The target was a DUF721 domain-containing protein from the Parcubacteria group of bacteria. Its binding site combined the face of a few strands, the start of a helix and the adjoining loops, and the binder was an antibody Fv.

Target sequence: MFRSIQTRIIKRAQGLKSTALAQKNLDSVIRSFLAEEFGEVGQRLPFTVKLENKKLYVATQSKAAANELVLRSAKLARKMADNNFTIEAISVT

Starting heavy and light chains: VH: EVQLVQSGAELKKPGESLKISCKASGYSFTDSWIVWVRQMPGEGLEWMGSILPQFSFARYSLSFEGRVTFSVDKSTTTAYLQWSSLKVSDSAIYYCARDPLPFPPPDGLDPWGQGTLVTVSS VL: DIVMTQSPSSLSASVGDRVTITCRASQSISNYLNWYQQKPGKAPKVLIYAASKLQSGIPSRFSGSGSGSHFTLTISSLQPEDFATYYCQEDYSFPPLTFGQGTKVEIK

Modelled complex:
Amino acid sequence: MFRSIQTRIIKRAQGLKSTALAQKNLDSVIRSFLAEEFGEVGQRLPFTVKLENKKLYVATQSKAAANELVLRSAKLARKMADNNFTIEAISVT
Amino acid sequence: EVQLVQSGAELKKPGESLKISCKASGYSFTDSWIVWVRQMPGEGLEWMGSILPQFSFARYSLSFEGRVTFSVDKSTTTAYLQWSSLKVSDSAIYYCARDPLPFPPPDGLDPWGQGTLVTVSS
Amino acid sequence: DIVMTQSPSSLSASVGDRVTITCRASQSISNYLNWYQQKPGKAPKVLIYAASKLQSGIPSRFSGSGSGSHFTLTISSLQPEDFATYYCQEDYSFPPLTFGQGTKVEIK
């Protein structure tokens, strides 16, 4: 009885912490990918990213950056999987 | 048909606030950037910034960061451009435009709103 | 930041003339270059995208060429409705969407 109550409290706290940590890690993985693929330009490229319903949304505003990311979507999906993010689709804008 | 319809002309005094609108129809509002462009009297086109409605992601040019605010209302498919305190130098025509998805073509800003004339004078 | 420079700033031409407008980017932008036409009191409209691709509904007398940092818009036989201001605009850099200063095409 005590263990099941504590387990639910721990899972709840871990869920909230995991969500915040997951977003921080997501931003870091995307920055790392951009730096690997585009070097110094990738270090500076402004982006916003969200992962919802196993769909990764990356927003850059630049058509050139968006096109280059689409071309590298298989590499990006692999990078995401290597960092424990499950994705089924990528949307770049 | 894809359309952007802007609010009507504004006559304001320095220091007043203003919020102008850009109503979108005929496409998926949340998936394309809305771009704001200023045209000073007798001058060229100047990118002010852009907003992606899906997540309200805004990008501002350095010239406009901190001077204007972009916002959206997804329920009315409307984008907004806002000043907290207008200056005489804000007198211009302001356009909204859609930046289509990178794929497929066509590219380029299409369509454009008809423009909103803002006149700020004492 | 990228600088987009058009030349000439203005030109005078007659109906039937061949008109060429140039746009130079301060760095390579591949083919991420658009051309717009703006008539007085009207919103701009896109003519050419991806440096050379004609927008749907635009007459074939308009053509674009170039890549990298040097681009041209050509009107093969100027018509009365073509007297307007023309802008190039890049879609490569960040922040993107830098416009050239414009080229006004006037009646001679």
């Amino acid at each position: 009885m005590f263990r099941s109550i504590q387990t639910r409290i721990i899972k709840r706290a871990q869920g909230l912490k995991s969500t915040a940590l997951a977003q921080k890690n997501l931003d870091s993985v995307i920055r790392s990918f951009l730096a690997e693929e585009f070097g110094e330009v990738g270090q500076r490229l402004p982006f916003t990213v969200k992962l919802e319903n196993k769909k990764l949304y990356v927003a850059t505003q630049s058509k050139a950056a968006a096109n280059e990311l689409v071309l590298r979507s298989a590499k990006l999906a692999r990078k995401m999987a290597d960092n424990n993010f499950t994705i089924e689709a990528i949307s770049v804008t | 048909e894809v359309q952007l319809v802007q609010s009507g002309a504004e006559l304001k005094k320095p220091g007043e606030s203003l919020k102008i609108s850009c109503k979108a129809s005929g496409y998926s509002f949340t998936d394309s950037w809305i771009v704001w462009v200023r045209q000073m009297p007798g001058e060229g086109l100047e990118w002010m910034g852009s907003i992606l409605p899906q997540f309200s992601f805004a990008r501002y040019s350095l010239s406009f960061e901190g001077r204007v605010t972009f916002s959206v209302d997804k329920s009315t498919t409307t984008a907004y451009l806002q000043w907290s305190s207008l200056k005489v130098s804000d007198s211009a025509i302001y356009y909204c435009a859609r930046d289509p998805l990178p794929f497929p073509p066509p590219d380029g800003l299409d369509p454009w709103g008809q423009g909103t004339l803002v006149t700020v004078s004492s | 930041d990228i600088v987009m420079t058009q030349s000439p700033s203005s030109l005078s031409a007659s109906v039937g003339d061949r008109v060429t407008i140039t746009c130079r980017a301060s760095q390579s932008i591949s083919n991420y270059l658009n051309w717009y036409q703006q008539k007085p009191g009207k919103a701009p409209k896109v003519l050419i995208y991806a440096a050379s691709k004609l927008q749907s509904g635009i007459p074939s007398r308009f053509s674009g060429s170039g890549s990298g940092s040097h681009f041209t818009l050509t009107i093969s036989s100027l018509q009365p409705e073509d007297f307007a201001t023309y802008y190039c605009q890049e879609d490569y850099s960040f922040p993107p969407l830098t416009f050239g200063q414009g080229t006004k095409v006037e009646i001679k």

All structures and binding changes here were computed by a predictive model, and none was measured. Numbering runs sequentially along each chain, without an antibody scheme. Binder residues are marked heavy or light, and unmarked residues belong to the target.

At the start, heavy F55 and heavy F57 lay across the strands, together covering T48, K50, Y57 and A59, while heavy W33 and light P96 met Q61 in a loop. Heavy CDR3 and light CDR1 and CDR3 gathered around the helix beginning at K63, and light F94 rested against L45 and P46.

Trial 1 made the substitution light S93->G, and compared with the start, the binder showed a predicted gain in affinity. Serine and glycine both only grazed S62, but nearby light D91 acquired a salt bridge to K63. Glycine allows backbone shapes that other residues resist, which may have let the loop settle better. This variant became the current lead.

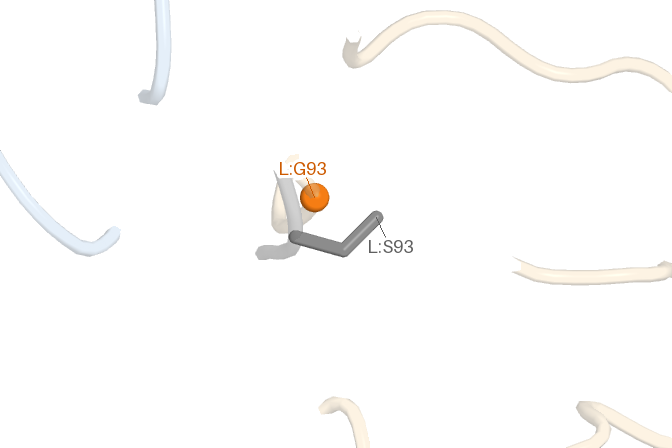
Light S93->G is shown with the old residue gray and the new one orange; target residues, blue in the close-ups, are too distant to appear here. These views use one predicted model apiece and draw its polar contacts as dashes; the text follows the consensus of the predictions, so the two can differ.

Under light Y32->F, in trial 2, predicted affinity went down. The ring still lay against K63 and A64, but removing the hydroxyl removed the hydrogen bond to N67. That bond was probably useful in this pose, and the tyrosine was kept.

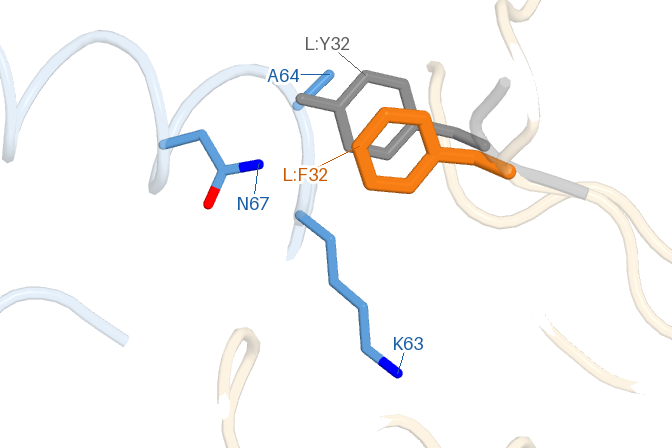
Light Y32->F is shown with target K63, A64 and N67.

Trial 3 paired heavy S50->Y with light D91->T, and modeling suggested that the binder lost much of its affinity. In the current lead, heavy S50 hydrogen-bonded to Q61, and light D91 held K63 through both backbone and charge. The variant could not be placed reliably. Crowding by tyrosine and loss of the negative charge were both plausible causes, but they could not be separated.

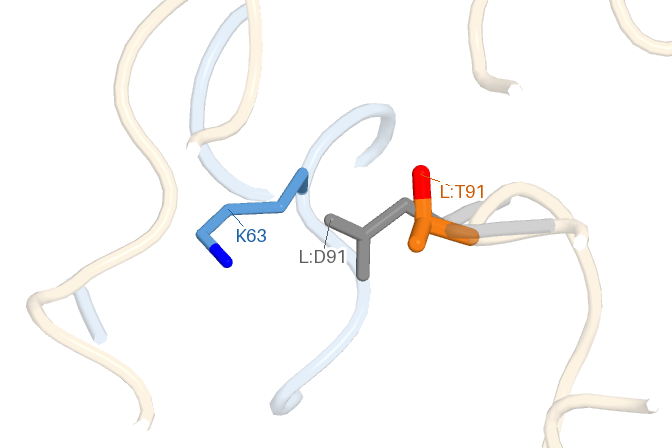
Light D91->T is shown beside target K63, with the variant laid onto the earlier design's pose.

Following heavy P105->A and light P95->N in trial 4, the complex was predicted to be far more stable. Neither proline had a steady target contact, and of their replacements only the alanine brushed K63. Elsewhere, heavy W33 gained packing on A59 and T60, and heavy F55 on T48, while the losses included the salt bridge from heavy D99 to K63. Releasing one or both proline constraints may have let the Fv reseat itself. Both substitutions were carried forward.

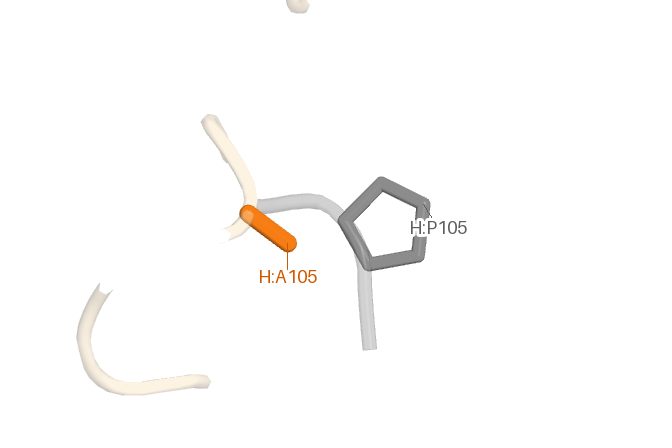
Heavy P105->A is shown with the old binder laid onto the new pose and no target residue near enough to draw.

The variant in trial 5, heavy F57->Y with light G93->P, was expected to lose a great deal of affinity. Heavy F57 had covered P46, F47, T48 and A59, and the backbone of light G93 by now hydrogen-bonded to S62. No dependable pose emerged. Proline may have distorted the light loop, or the added hydroxyl may have fitted poorly against the target.

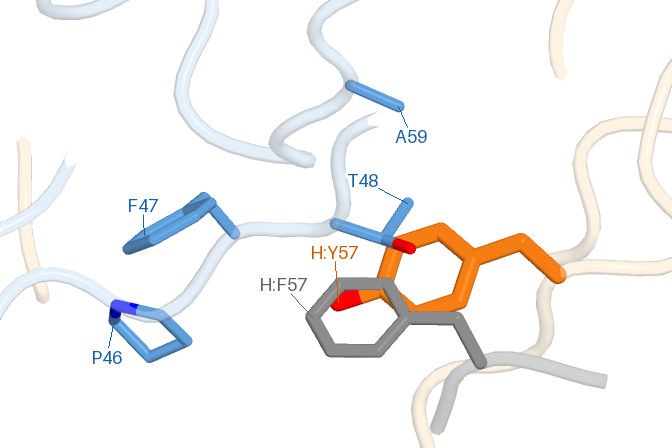
Heavy F57->Y is shown with target P46, F47, T48 and A59.

In trial 6, the binder carrying heavy S50->A and heavy F57->S showed a large predicted loss against the current lead. Its placement was uncertain, leaving only chemistry as a guide: alanine cannot make the serine's hydrogen bond to Q61, and serine is too small to cover the ring's patch.

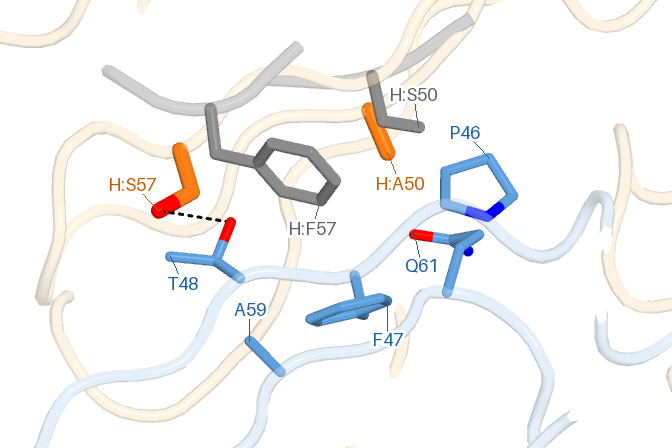
Heavy F57->S and heavy S50->A are shown with target P46, F47, T48, A59 and Q61.

Under light G93->S, in trial 7, modeled affinity fell sharply. Restoring the original serine reduced the backbone hydrogen bond with S62 to a glancing contact, and neighboring light F94 lost its packing on A65. Glycine had now outperformed serine in two backgrounds, suggesting that this turn needed its flexibility or small size.

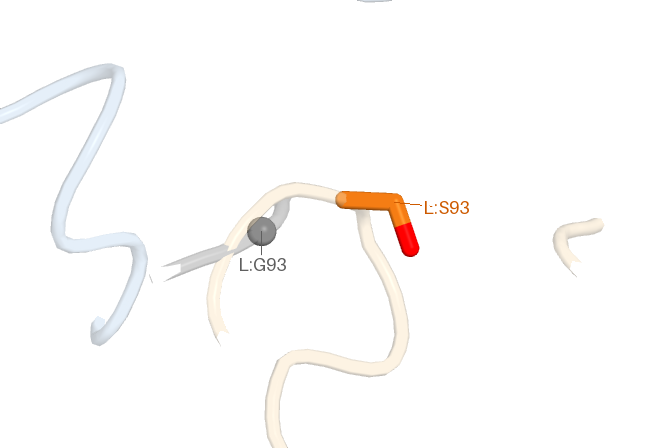
Light G93->S is shown with no target residue near enough to draw.

Trial 8 combined heavy S50->N with heavy F57->Y, and modeling suggested a large loss of affinity. No reliable pose showed what became of the bond to Q61 or the packing around P46. Heavy F57->Y had now appeared in two poor variants, but never alone, so its own effect remained unknown.

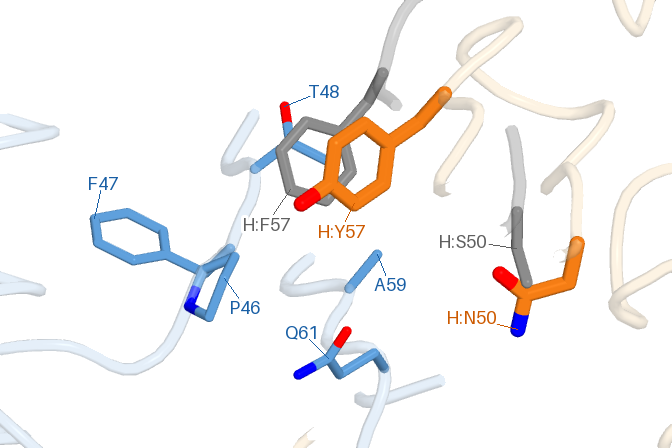
Heavy F57->Y and heavy S50->N are shown with target P46, F47, T48, A59 and Q61.

Following heavy P104->I and light F94->I in trial 9, the modeled complex was much less stable. Heavy position 104 made no lasting contact either way. Light F94 had occupied a hydrophobic patch formed by F38, V41, L45, A64 and A65, whereas isoleucine reached only R44 and L45, and light Y92 lost its backbone bond to A64. The patch seemed to suit a broad ring, although the heavy substitution may also have contributed.

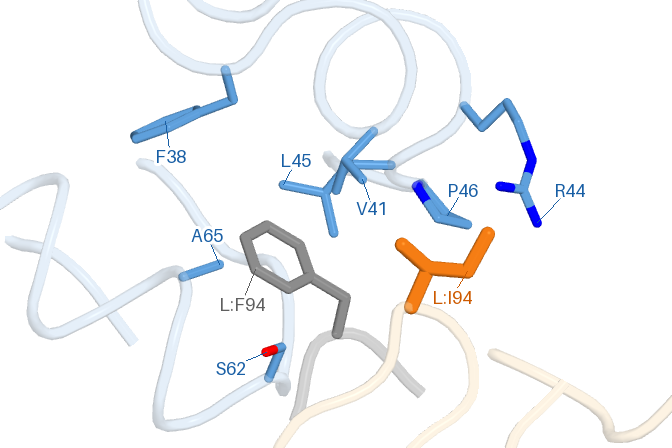
Light F94->I is shown with target F38, V41, R44, L45, P46, S62 and A65.

The light P96->S variant of trial 10 was expected to bind far more weakly. Proline had rested against Q61, while serine made no stable contact, and light Y92 again lost its backbone bond to A64. This proline probably supplied both a packing surface and a useful loop shape.

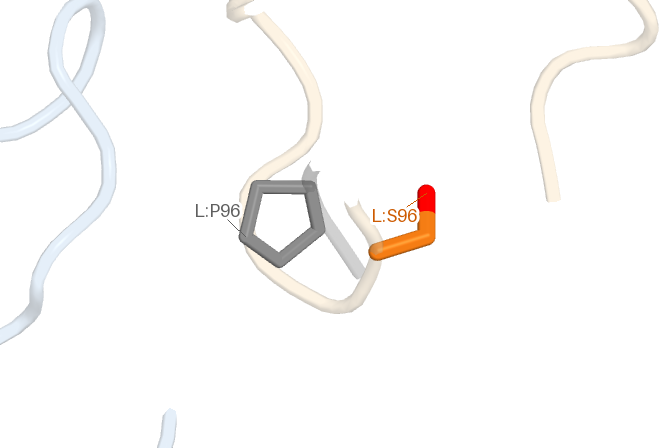
Light P96->S is shown with the old binder laid onto the new pose and no target residue near enough to draw.

In trial 11, the binder carrying heavy F57->L showed much lower predicted affinity than the current lead. Leucine kept contact with T48 but gave up P46, F47 and A59, and heavy W33 and heavy F55 also lost some packing on the strands. Hydrophobicity alone appeared insufficient here without the reach and flat face of phenylalanine.

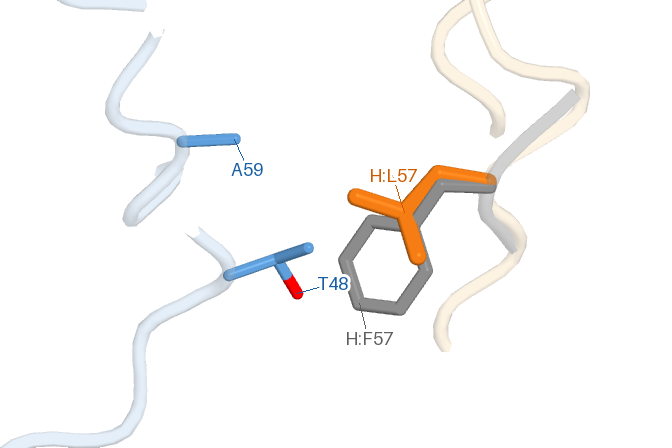
Heavy F57->L is shown with target T48 and A59, with the old binder laid onto the new pose.

Under heavy W33->K and heavy D107->V, in trial 12, computed affinity dropped steeply. Tryptophan had spanned A59, T60 and Q61, whereas lysine hydrogen-bonded to the backbones of T60 and T93. The valine gained a backbone bond to K63, but heavy F57 slipped off P46 and F47. The new polar contacts apparently did not repay the lost aromatic packing, though neither substitution was tested alone.

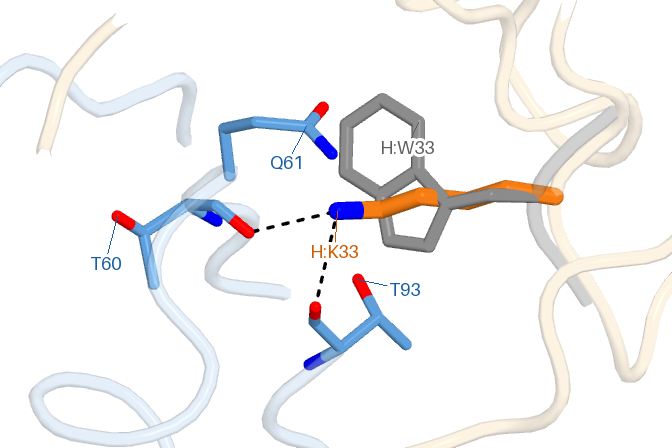
Heavy W33->K is shown with target T60, Q61 and T93, with the old binder laid onto the new pose.

Trial 13 introduced heavy D99->Y, and modeling suggested that the binder lost substantial affinity. Aspartate had only skimmed Q61 and K63, while tyrosine packed against K63 and bonded to its backbone. However, heavy W33 lost contact with T60, heavy F55 with T48, and heavy F57 with P46. The bulky ring may have won its local contacts at the expense of the wider fit.

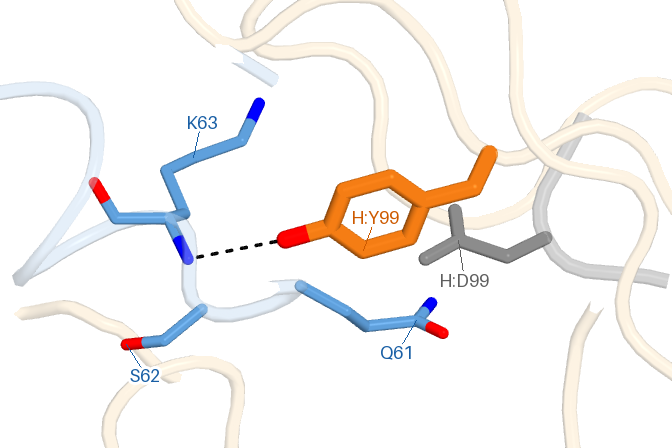
Heavy D99->Y is shown with target Q61, S62 and K63.

Following heavy S32->Y and light Y32->I in trial 14, the complex was predicted to be more stable. Neither new residue touched the target steadily. Light Y32 had by then only packed against K63, so unlike in trial 2, there was no bond to N67 to lose. Heavy D99 regained its salt bridge, heavy P106 met K63 and heavy P102 met A66. The same gains had accompanied the loss in trial 10, so contacts did not readily explain this result. Both substitutions entered the current lead.

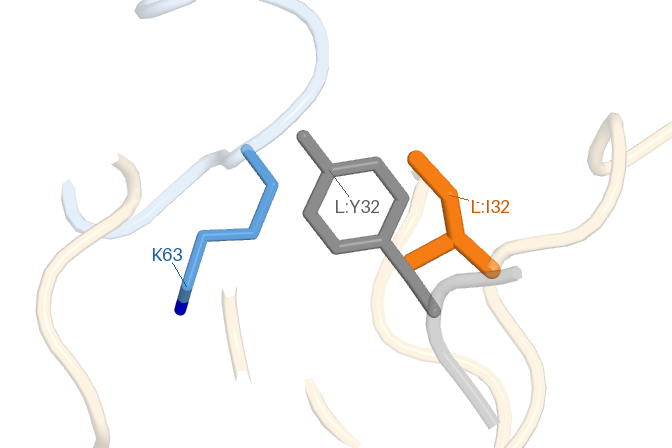
Light Y32->I is shown with target K63.

The variant in trial 15, heavy V35->Y with heavy L52->I, was expected to lose much affinity. Both original residues had made only faint contacts, whereas tyrosine hydrogen-bonded to Q61 and isoleucine pressed against T93. Meanwhile, heavy P102 came away from A66 and T93, and heavy F103 from A66. The new side chains may have displaced heavy CDR3.

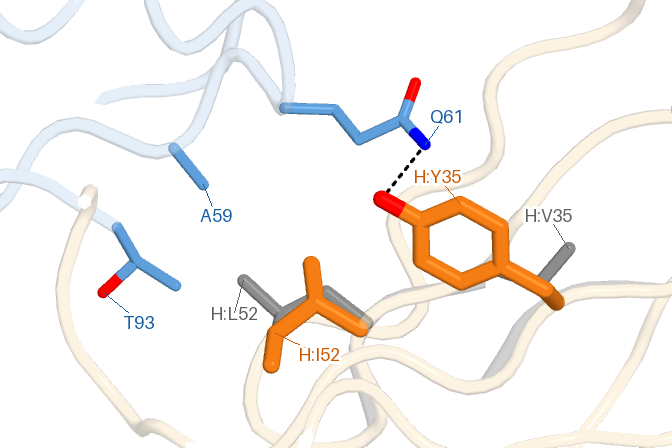
Heavy L52->I and heavy V35->Y are shown with target A59, Q61 and T93.

In trial 16, the binder carrying heavy R59->I and heavy P102->Q showed a large predicted loss of affinity. The arginine had lain against P46 and bonded to the T60 backbone, and the proline had nestled among K63, A66, V92 and T93. The variant had no trustworthy pose, but losing either the long hydrogen-bond donor or the compact ring could have been costly.

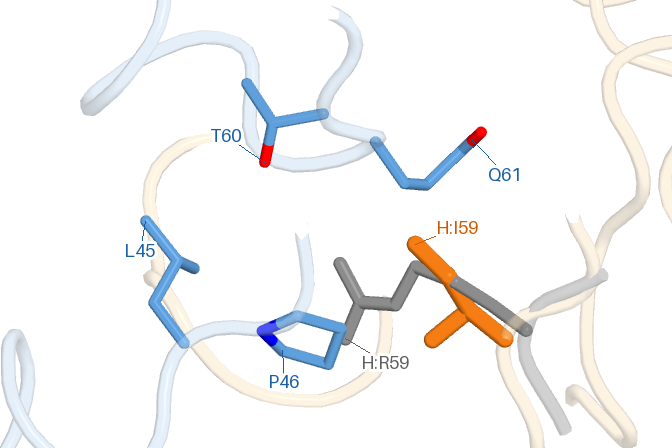
Heavy R59->I is shown with target L45, P46, T60 and Q61.

The best design overall came from trial 14 and was predicted to bind far better than the start. It carried heavy S32->Y, heavy P105->A, light Y32->I, light S93->G and light P95->N.

Final heavy and light chains: VH: EVQLVQSGAELKKPGESLKISCKASGYSFTDYWIVWVRQMPGEGLEWMGSILPQFSFARYSLSFEGRVTFSVDKSTTTAYLQWSSLKVSDSAIYYCARDPLPFPAPDGLDPWGQGTLVTVSS VL: DIVMTQSPSSLSASVGDRVTITCRASQSISNILNWYQQKPGKAPKVLIYAASKLQSGIPSRFSGSGSGSHFTLTISSLQPEDFATYYCQEDYGFNPLTFGQGTKVEIK

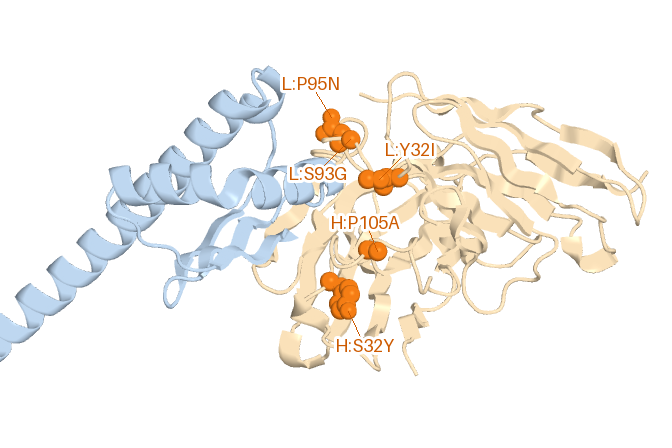
The whole final complex is shown with the target pale blue, the binder pale orange and the side chains that differ from the start as orange spheres.

Taken together, the predictions favored broad aromatic side chains at the main packing sites: heavy F57 on P46 to T48, heavy W33 on A59 to Q61, and light F94 on the patch around F38. Heavy F55 and heavy F103 added packing but were never varied. Around Q61 and K63, the favored design used a small hydrogen-bonding residue at heavy 50, arginine at heavy 59, proline at heavy 102, and acids at light 91 and heavy 99, although the latter's salt bridge appeared in better and worse variants alike. Single substitutions gave the firmest support to heavy F57, heavy D99, light G93 and light P96, while the other preferences rested on paired changes.

The predictions argued against shrinking the main aromatic contacts, adding bulk near Q61 and K63, or replacing prolines that lay against the target. They favored preserving that core and adjusting loop positions with little direct contact, judging each change by the fit of the whole interface.